The target is a glutaredoxin domain-containing protein from Puccinia: MSQDLAQKIEEIITKSAVVVFSKSHCPYCVKAVKTLKEIGREPVVVELDLVDEGEAQHEYIKKKTGQRTVPAIFIKTKFVGGNSELQALHADKQLEKMFE

The starting antibody Fv, with heavy (HC) and light (LC) chains each numbered sequentially: VH: QVQLVQSGAEVKKPGSSVKVSCKASGYTFTDYFMHWVRQAPGQGLEWIGVISLTIDLDAYNQKFKGRATITADKSTSTAYMELSSLRSEDTAVYYCARVKYDAEEIHDKDTVWGQGTLVTVSS VL: QIQLTQSPSSLSASVGDRVTITCSASSSLSYKYWYQQKPGKAPKAWIYKTSNLESGVPSRFSGSGSGTDYTLTISSLQPEDFATYYCQQFYWAQMTFGGGTKVEIK

Here is the predicted structure of the unmutated complex.
């Protein structure tokens, strides 16, 4: 694993209130992003299939989180999971609290 | 055995609306996404929008936002596309197409299309 | 957004010819999908995930490509293969189509 690649990913996660690691063909990623925008949060979106070294970035995210699928969502550096987990937090009115 | 049966051809005047139906059978309606695509005479395929009851999502080509409304009725396994403020450029065959997005990642074989619905807009 | 450019827009060929259709994406590494459409009929799914044939598609068809450039090849054209072929990819929730390639009898 490139140390530059890992450092770049960790910097994005650390600097961003919410990051969605996605792929450009993923409708579940569309739903996740829409939900975040509904609560007034504009996510940083990383499209793993469109960036250089995106496969390597996705492998790093898989190792870091244990989740092999997109979206992979981080809020305030904390791994939330995918769209299902995000929607569950939203339905329980816990999503906005993740930003506190 | 999978079938998408669309409503019949329609002739409409400019300024009116049309609502095309797409009745699904032979599969679990809520497990799939329903896309709408149109094809003007002699032209290529143009995406209008999609609905999924699985993840409570609808999305539209910006070209049609404000004019197109896509809905679905789980109890009848029927999707609908309504296009308002019709103009002659909307003359096309309108298709529904069923797509499965597997495990939030990979897509996918066995896309199925409806037979098409001709909508003619003329004065 | 992502554009798919198909080439050629049309071609004339004889039975038995090798035919190659190209599809270029502006910035995508995504899988490509191919559809066959005959006049007056709905499109049929033909090739999925770039290189996999749908059920019932003859083995004379093949798909390949990577990065931005993808092809559909017919190794020996048959009378039933005269049709329009569309490439397609998914972008977010939308289907994005190429302009189509009409394969006609020479």
């Amino acid at each position: 694993m490139s140390q530059d690649l890992a450092q770049k990913i960790e910097e994005i996660i650390t600097k961003s209130a919410v990051v969605v690691f996605s792929k450009s063909h993923c409708p579940y990623c569309v739903k996740a992003v829409k939900t975040l925008k509904e609560i007034g949060r504009e996510p940083v979106v990383v499209e793993l299939d469109l960036v250089d070294e995106g496969e390597a970035q996705h492998e790093y995210i898989k190792k870091k989180t244990g989740q092999r699928t997109v979206p992979a969502i981080f809020i305030k550096t904390k791994f939330v999971g995918g769209n299902s987990e995000l929607q569950a937090l939203h339905a329980d009115k816990q999503l906005e609290k993740m930003f506190e | 055995q999978v079938q998408l049966v669309q409503s019949g051809a329609e002739v409409k005047k400019p300024g009116s609306s049309v609502k095309v139906s797409c009745k699904a059978s032979g599969y679990t309606f809520t497990d799939y996404f329903m896309h709408w695509v149109r094809q003007a005479p002699g032209q290529g395929l143009e995406w209008i929008g999609v609905i999924s009851l699985t993840i409570d999502l609808d999305a539209y080509n910006q070209k049609f936002k404000g004019r197109a409304t896509i809905t679905a009725d789980k109890s009848t396994s029927t999707a609908y596309m309504e296009l308002s403020s019709l103009r002659s450029e909307d003359t096309a065959v309108y298709y529904c197409a069923r797509v499965k997005y597997d495990a939030e990642e990979i897509h996918d074989k066995d896309t199925v299309w409806g037979q098409g619905t001709l909508v003619t807009v003329s004065s | 957004q992502i554009q798919l450019t198909q080439s050629p827009s049309s071609l004339s060929a004889s039975v038995g010819d090798r035919v190659t259709i190209t599809c270029s994406a502006s910035s995508s590494l995504s899988y490509k999908y191919w559809y066959q459409q005959k006049p007056g009929k709905a499109p049929k799914a033909w090739i999925y995930k770039t290189s996999n044939l749908e059920s019932g598609v003859p083995s004379r068809f093949s798909g390949s490509g990577s990065g931005t450039d993808y092809t559909l090849t017919i190794s020996s054209l048959q009378p039933e293969d005269f049709a329009t072929y569309y490439c397609q990819q998914f972008y977010w929730a939308q289907m994005t189509f190429g302009g189509g390639t009409k394969v006609e009898i020479k």

Every structure here is a computed model, and every binding outcome is a prediction rather than a measurement.

How does LC W92G compare with the starting design in predicted affinity? It outperforms it and becomes the parent sequence. Tryptophan lies against target C29, V30, V33 and V45 and hydrogen-bonds to E47. Glycine keeps only the backbone hydrogen bond to target S24, while LC A93 settles against V30 and LC S30 loses its bond to D49. Perhaps the bulky ring costs more to accommodate than its contacts repay.

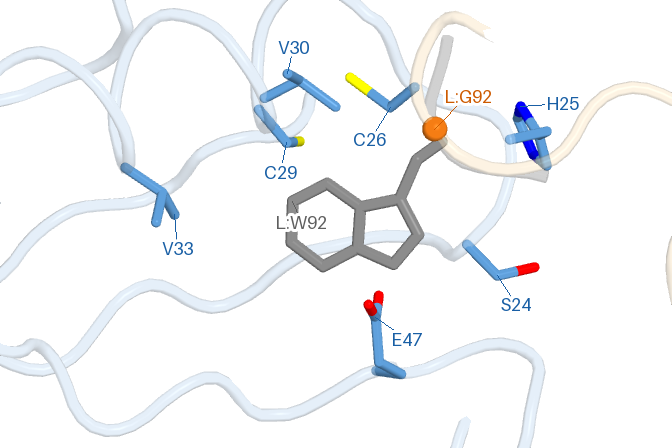
LC W92G near target S24, V30 and E47, with the old side chain gray, the new one orange and target residues blue. Here and below, any dashes link polar atoms that lie close in one sampled model; the text goes by what most predictions agree on, which may be fewer bonds.

If you try LC F90S + LC G92T, what do you anticipate? A steep decline in predicted binding. In the parent sequence, the phenylalanine grazes target S24 and H25, and the glycine bonds to S24. The variant cannot be placed reliably, so contacts cannot tell us which swap hurts.

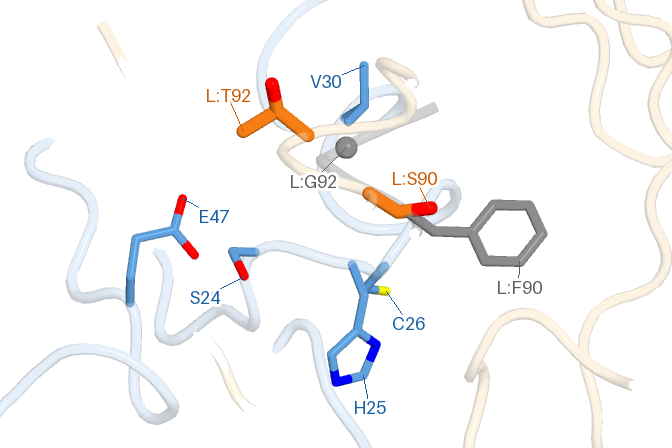
LC F90S + LC G92T near target S24, H25 and V30.

Does HC L57S sacrifice predicted binding strength? Yes, a great deal. Leucine rests against target K31, and with serine no dependable complex emerges. Lysine has a long hydrocarbon stem, which plausibly suits a nonpolar partner better than a short polar one.

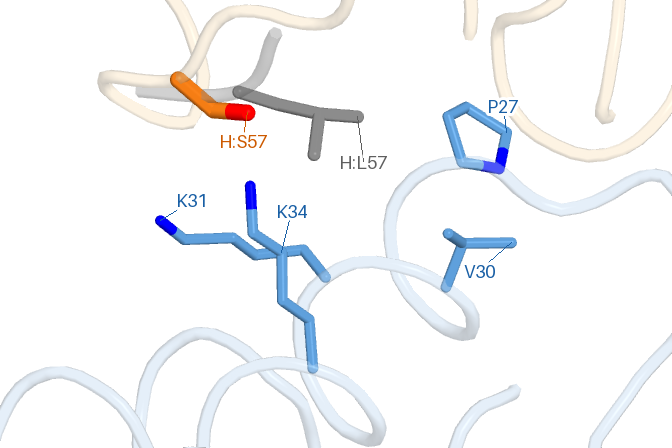
HC L57S beside target V30, K31 and K34.

Is HC D56E predicted to improve on the parent sequence? No, they are roughly equal, and aspartate stays. The backbone hydrogen bond to target K31 survives while the salt bridge disappears, suggesting that this charge pair contributes little.

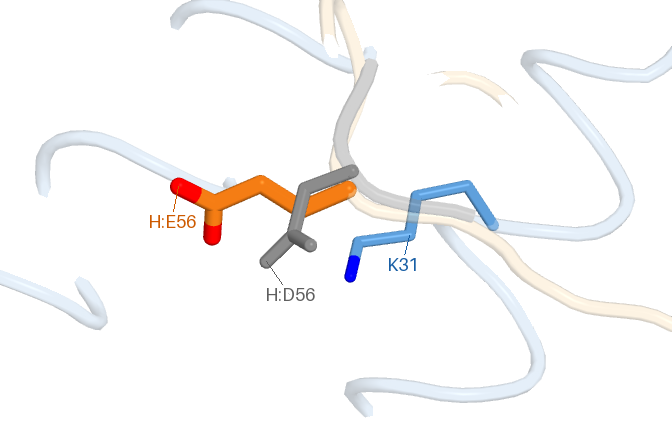
HC D56E beside target K31.

Does the modelled antibody bind better with HC F33Y + HC Y101I + LC G92D? No, far worse. Both original HC rings press against target P27 and Y28, and the LC glycine bonds to S24. Altering that aromatic cover could hurt, as could an acid near target E47, but the variant has no trustworthy pose to settle the matter.

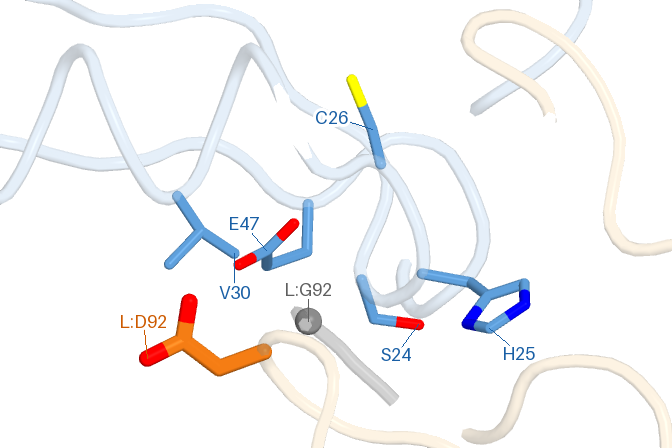
LC G92D near target S24, V30 and E47.

How does HC F33P + LC S28T compare in predicted affinity? It falls short of the parent sequence. Proline gives up the phenylalanine's contacts with target P27 and Y28, and HC Y101 also loses Y28. LC position 28 only skims the target before and after, so the missing ring is the likelier cause, though this round does not isolate it.

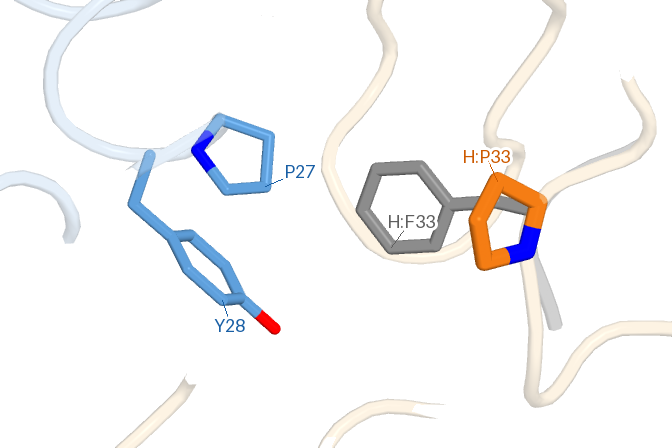
HC F33P beside target P27 and Y28.

What would you expect from HC I55V + LC L29N + LC A93Y? A large drop in predicted binding. Originally the isoleucine meets target Y28, the leucine brushes D49 and L50, and the alanine sits against V30. Lost nonpolar contact and crowding by tyrosine are both possible, but the variant's placement is too uncertain to say.

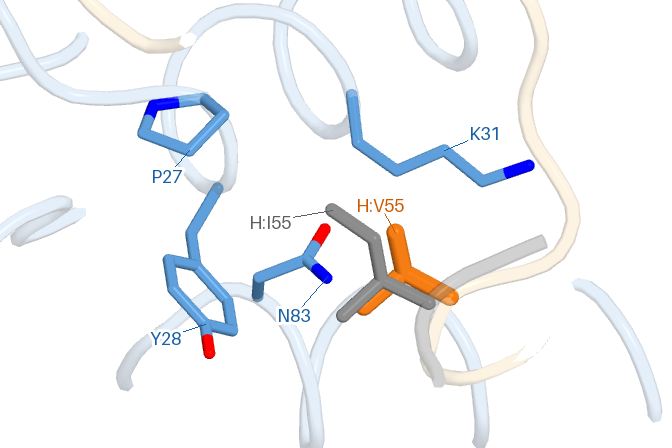
HC I55V, laid onto the parent's pose, near target P27, Y28 and K31.

Does HC H107F + LC L29V + LC G92Y cost predicted strength? Yes, it does. Histidine only grazes target H25, whereas phenylalanine reaches P27, and valine stays peripheral like the leucine. Tyrosine keeps the bond to target S24 and adds contacts with V30 and E47, but LC A93 loses V30. This echoes the tryptophan at LC 92, although three swaps share the result.

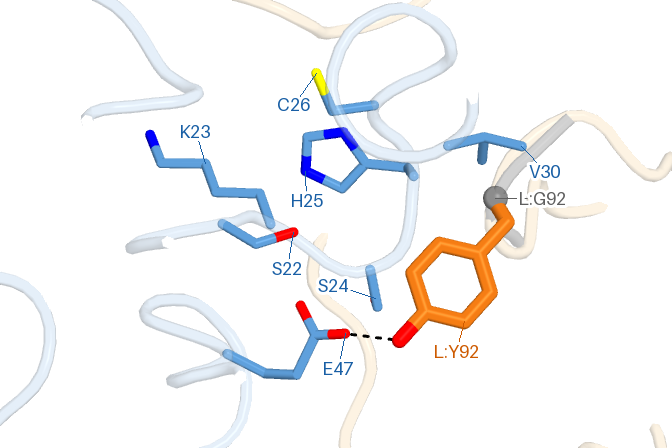
LC G92Y among target S24, V30 and E47.

Is HC T54K + HC D108W predicted to be an improvement? Yes, a large one, and both swaps enter the parent sequence. Neither old residue holds a steady contact. Now lysine brushes target Y28, while tryptophan lies against P27 and hydrogen-bonds to the H25 backbone. Aromatic faces pair well with proline rings, so tryptophan may be the main contributor, but neither swap is tested alone.

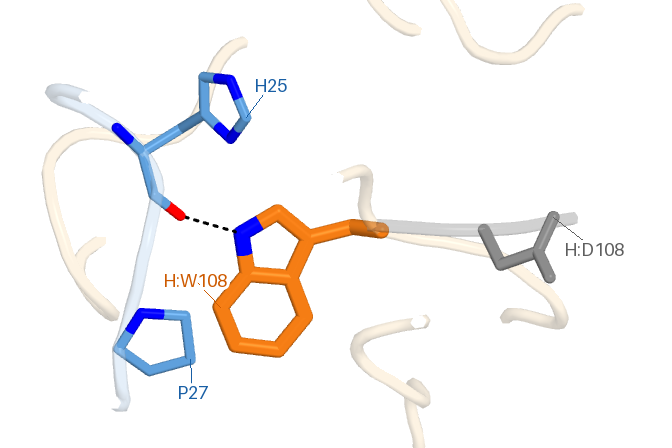
HC D108W beside target H25 and P27, with the earlier binder laid onto the variant's pose.

Is binding expected to be better with HC A103Q + HC I106S + LC K32I? Yes, better, and all three are carried forward. Alanine hardly reaches target T69, whereas glutamine lies along Y28 and hydrogen-bonds to the V70 backbone. Serine keeps the old isoleucine's contact with target K23 and adds a hydrogen bond. LC position 32 makes no steady contact either way, though neighboring LC Y31 gains a bond to target H25. The new polar contacts plausibly help together.

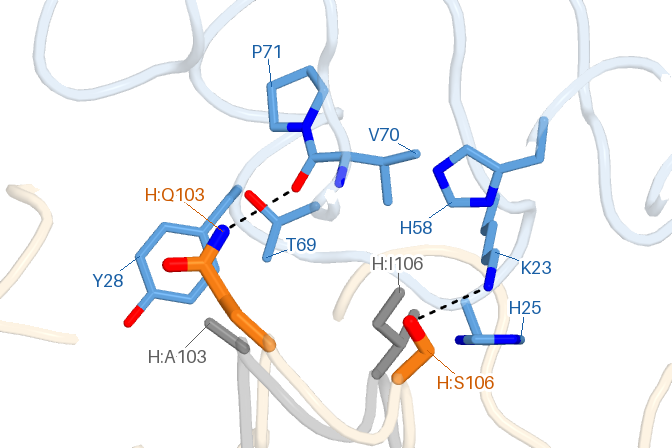
HC A103Q + HC I106S near target K23, Y28 and V70.

Where does LC Y91R stand in predicted affinity? It closely matches the parent sequence and is not kept. Arginine preserves the contact with target S24 but loses tyrosine's hydrogen bond to E47, and LC Y31 loses its bond to H25. Neither bond appears essential.

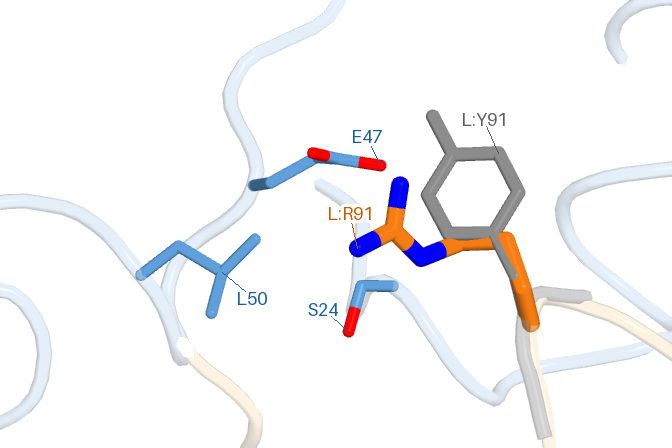
LC Y91R near target S24, E47 and L50.

What do you anticipate from HC Y101L + LC Y31S + LC G92N? A sharp decline in predicted binding. Both tyrosines touch and hydrogen-bond to target H25, and neither replacement does, although leucine still covers C26, P27 and Y28. HC W108 also loses its bond to the H25 backbone. Asparagine keeps the bond to target S24 and adds contact with V30. Releasing H25 on several sides is a likely explanation.

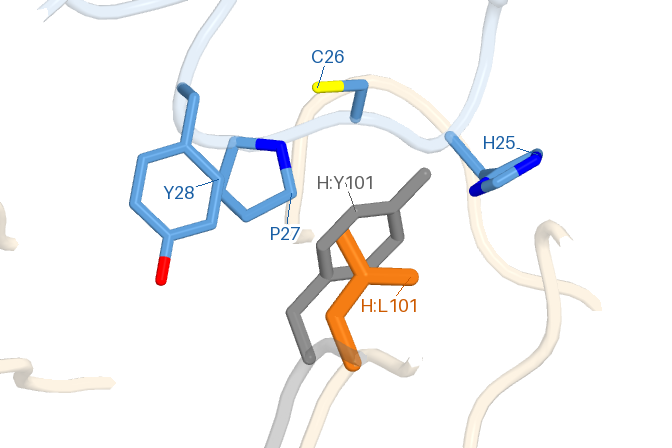
HC Y101L beside target H25, C26, P27 and Y28.

Does HC S106E sacrifice predicted strength? No, strength is about the same, and serine stays. Glutamate still lies against target K23 and trades the hydrogen bond for a salt bridge, so this lysine seems to accept either kind of polar partner.

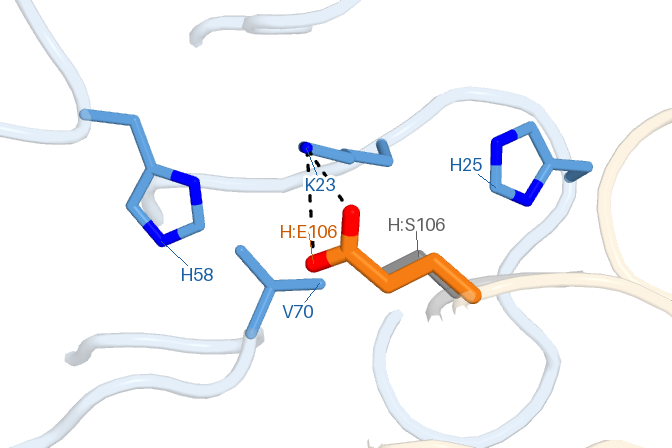
HC S106E near target K23 and H25.

Is HC D58E predicted to beat the parent sequence? No, it is roughly equal and is set aside. Both acids make only glancing contact with target K34, so the extra length apparently buys nothing.

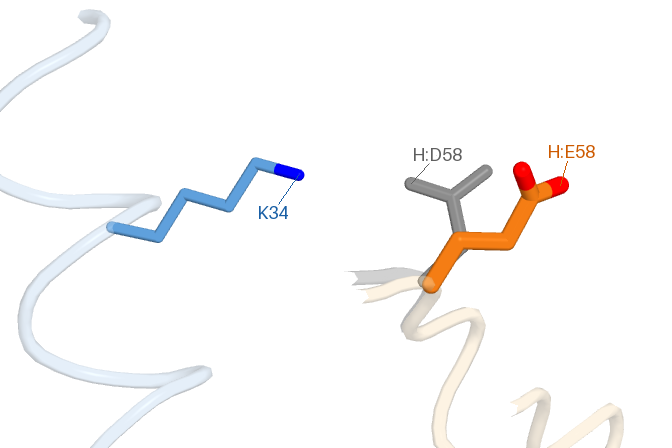
HC D58E beside target K34.

Does the modelled antibody bind better with LC S28D + LC Y31F? No, about the same, and the parent sequence stands. Aspartate, like serine, just skims target L50. Phenylalanine keeps the ring against target H25 without the hydrogen bond, again suggesting that the hydroxyl is dispensable.

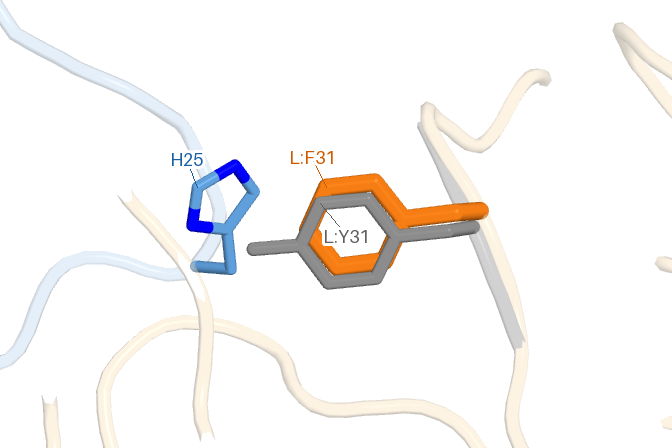
LC Y31F beside target H25.

How does HC E104D + LC Y31N compare in predicted affinity? It is a close match, and neither swap is kept. The shorter acid retains the salt bridge to target R68, while asparagine gives up the tyrosine's hold on H25. Even the ring at LC 31 seems expendable, which points toward HC Y101L, LC G92N or a combined effect in the earlier round with LC Y31S.

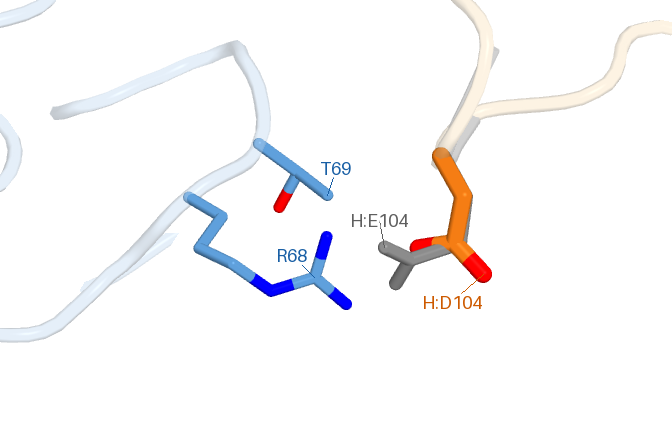
HC E104D near target R68 and T69.

The best design in the series carries HC T54K + HC A103Q + HC I106S + HC D108W + LC K32I + LC W92G. Its interface is confidently modelled, and it is predicted to bind far better than the start: VH: QVQLVQSGAEVKKPGSSVKVSCKASGYTFTDYFMHWVRQAPGQGLEWIGVISLKIDLDAYNQKFKGRATITADKSTSTAYMELSSLRSEDTAVYYCARVKYDQEESHWKDTVWGQGTLVTVSS VL: QIQLTQSPSSLSASVGDRVTITCSASSSLSYIYWYQQKPGKAPKAWIYKTSNLESGVPSRFSGSGSGTDYTLTISSLQPEDFATYYCQQFYGAQMTFGGGTKVEIK

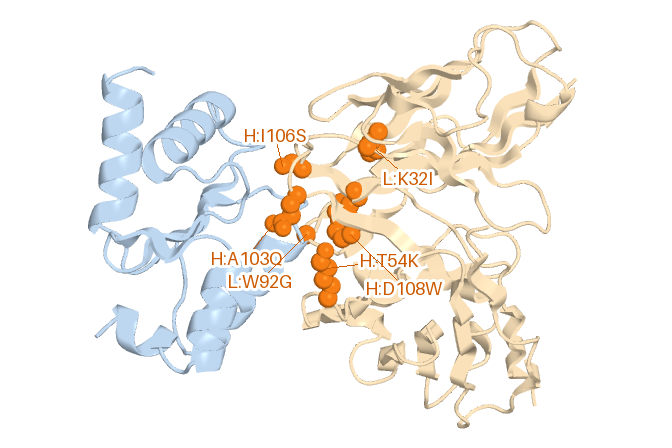
The whole final complex, with the target pale blue, the binder pale orange and side chains that differ from the start as orange spheres.

What, then, does this target want? The predictions favor aromatic cover over its H25 to Y28 stretch, supplied by HC F33, HC Y101 and HC W108, with nonpolar HC I55 alongside and hydrogen bonds to H25. They favor leucine over serine at HC 57, against target K31, and glycine over tryptophan at LC 92, where the backbone bonds to target S24. Those two preferences rest on single swaps, while the case for the rings comes from grouped ones.

Around this core, the favored design offers polar partners: HC Q103 for the target V70 backbone, serine or glutamate at HC 106 for K23, and either acid at HC 104 for R68. HC 56, HC 58 and LC 91 tolerate the swaps tried, and LC 31 accepts phenylalanine or asparagine. The predictions discourage stripping rings from the core, putting a small polar residue at HC 57, and enlarging LC 92, even when the larger side chain makes more contacts.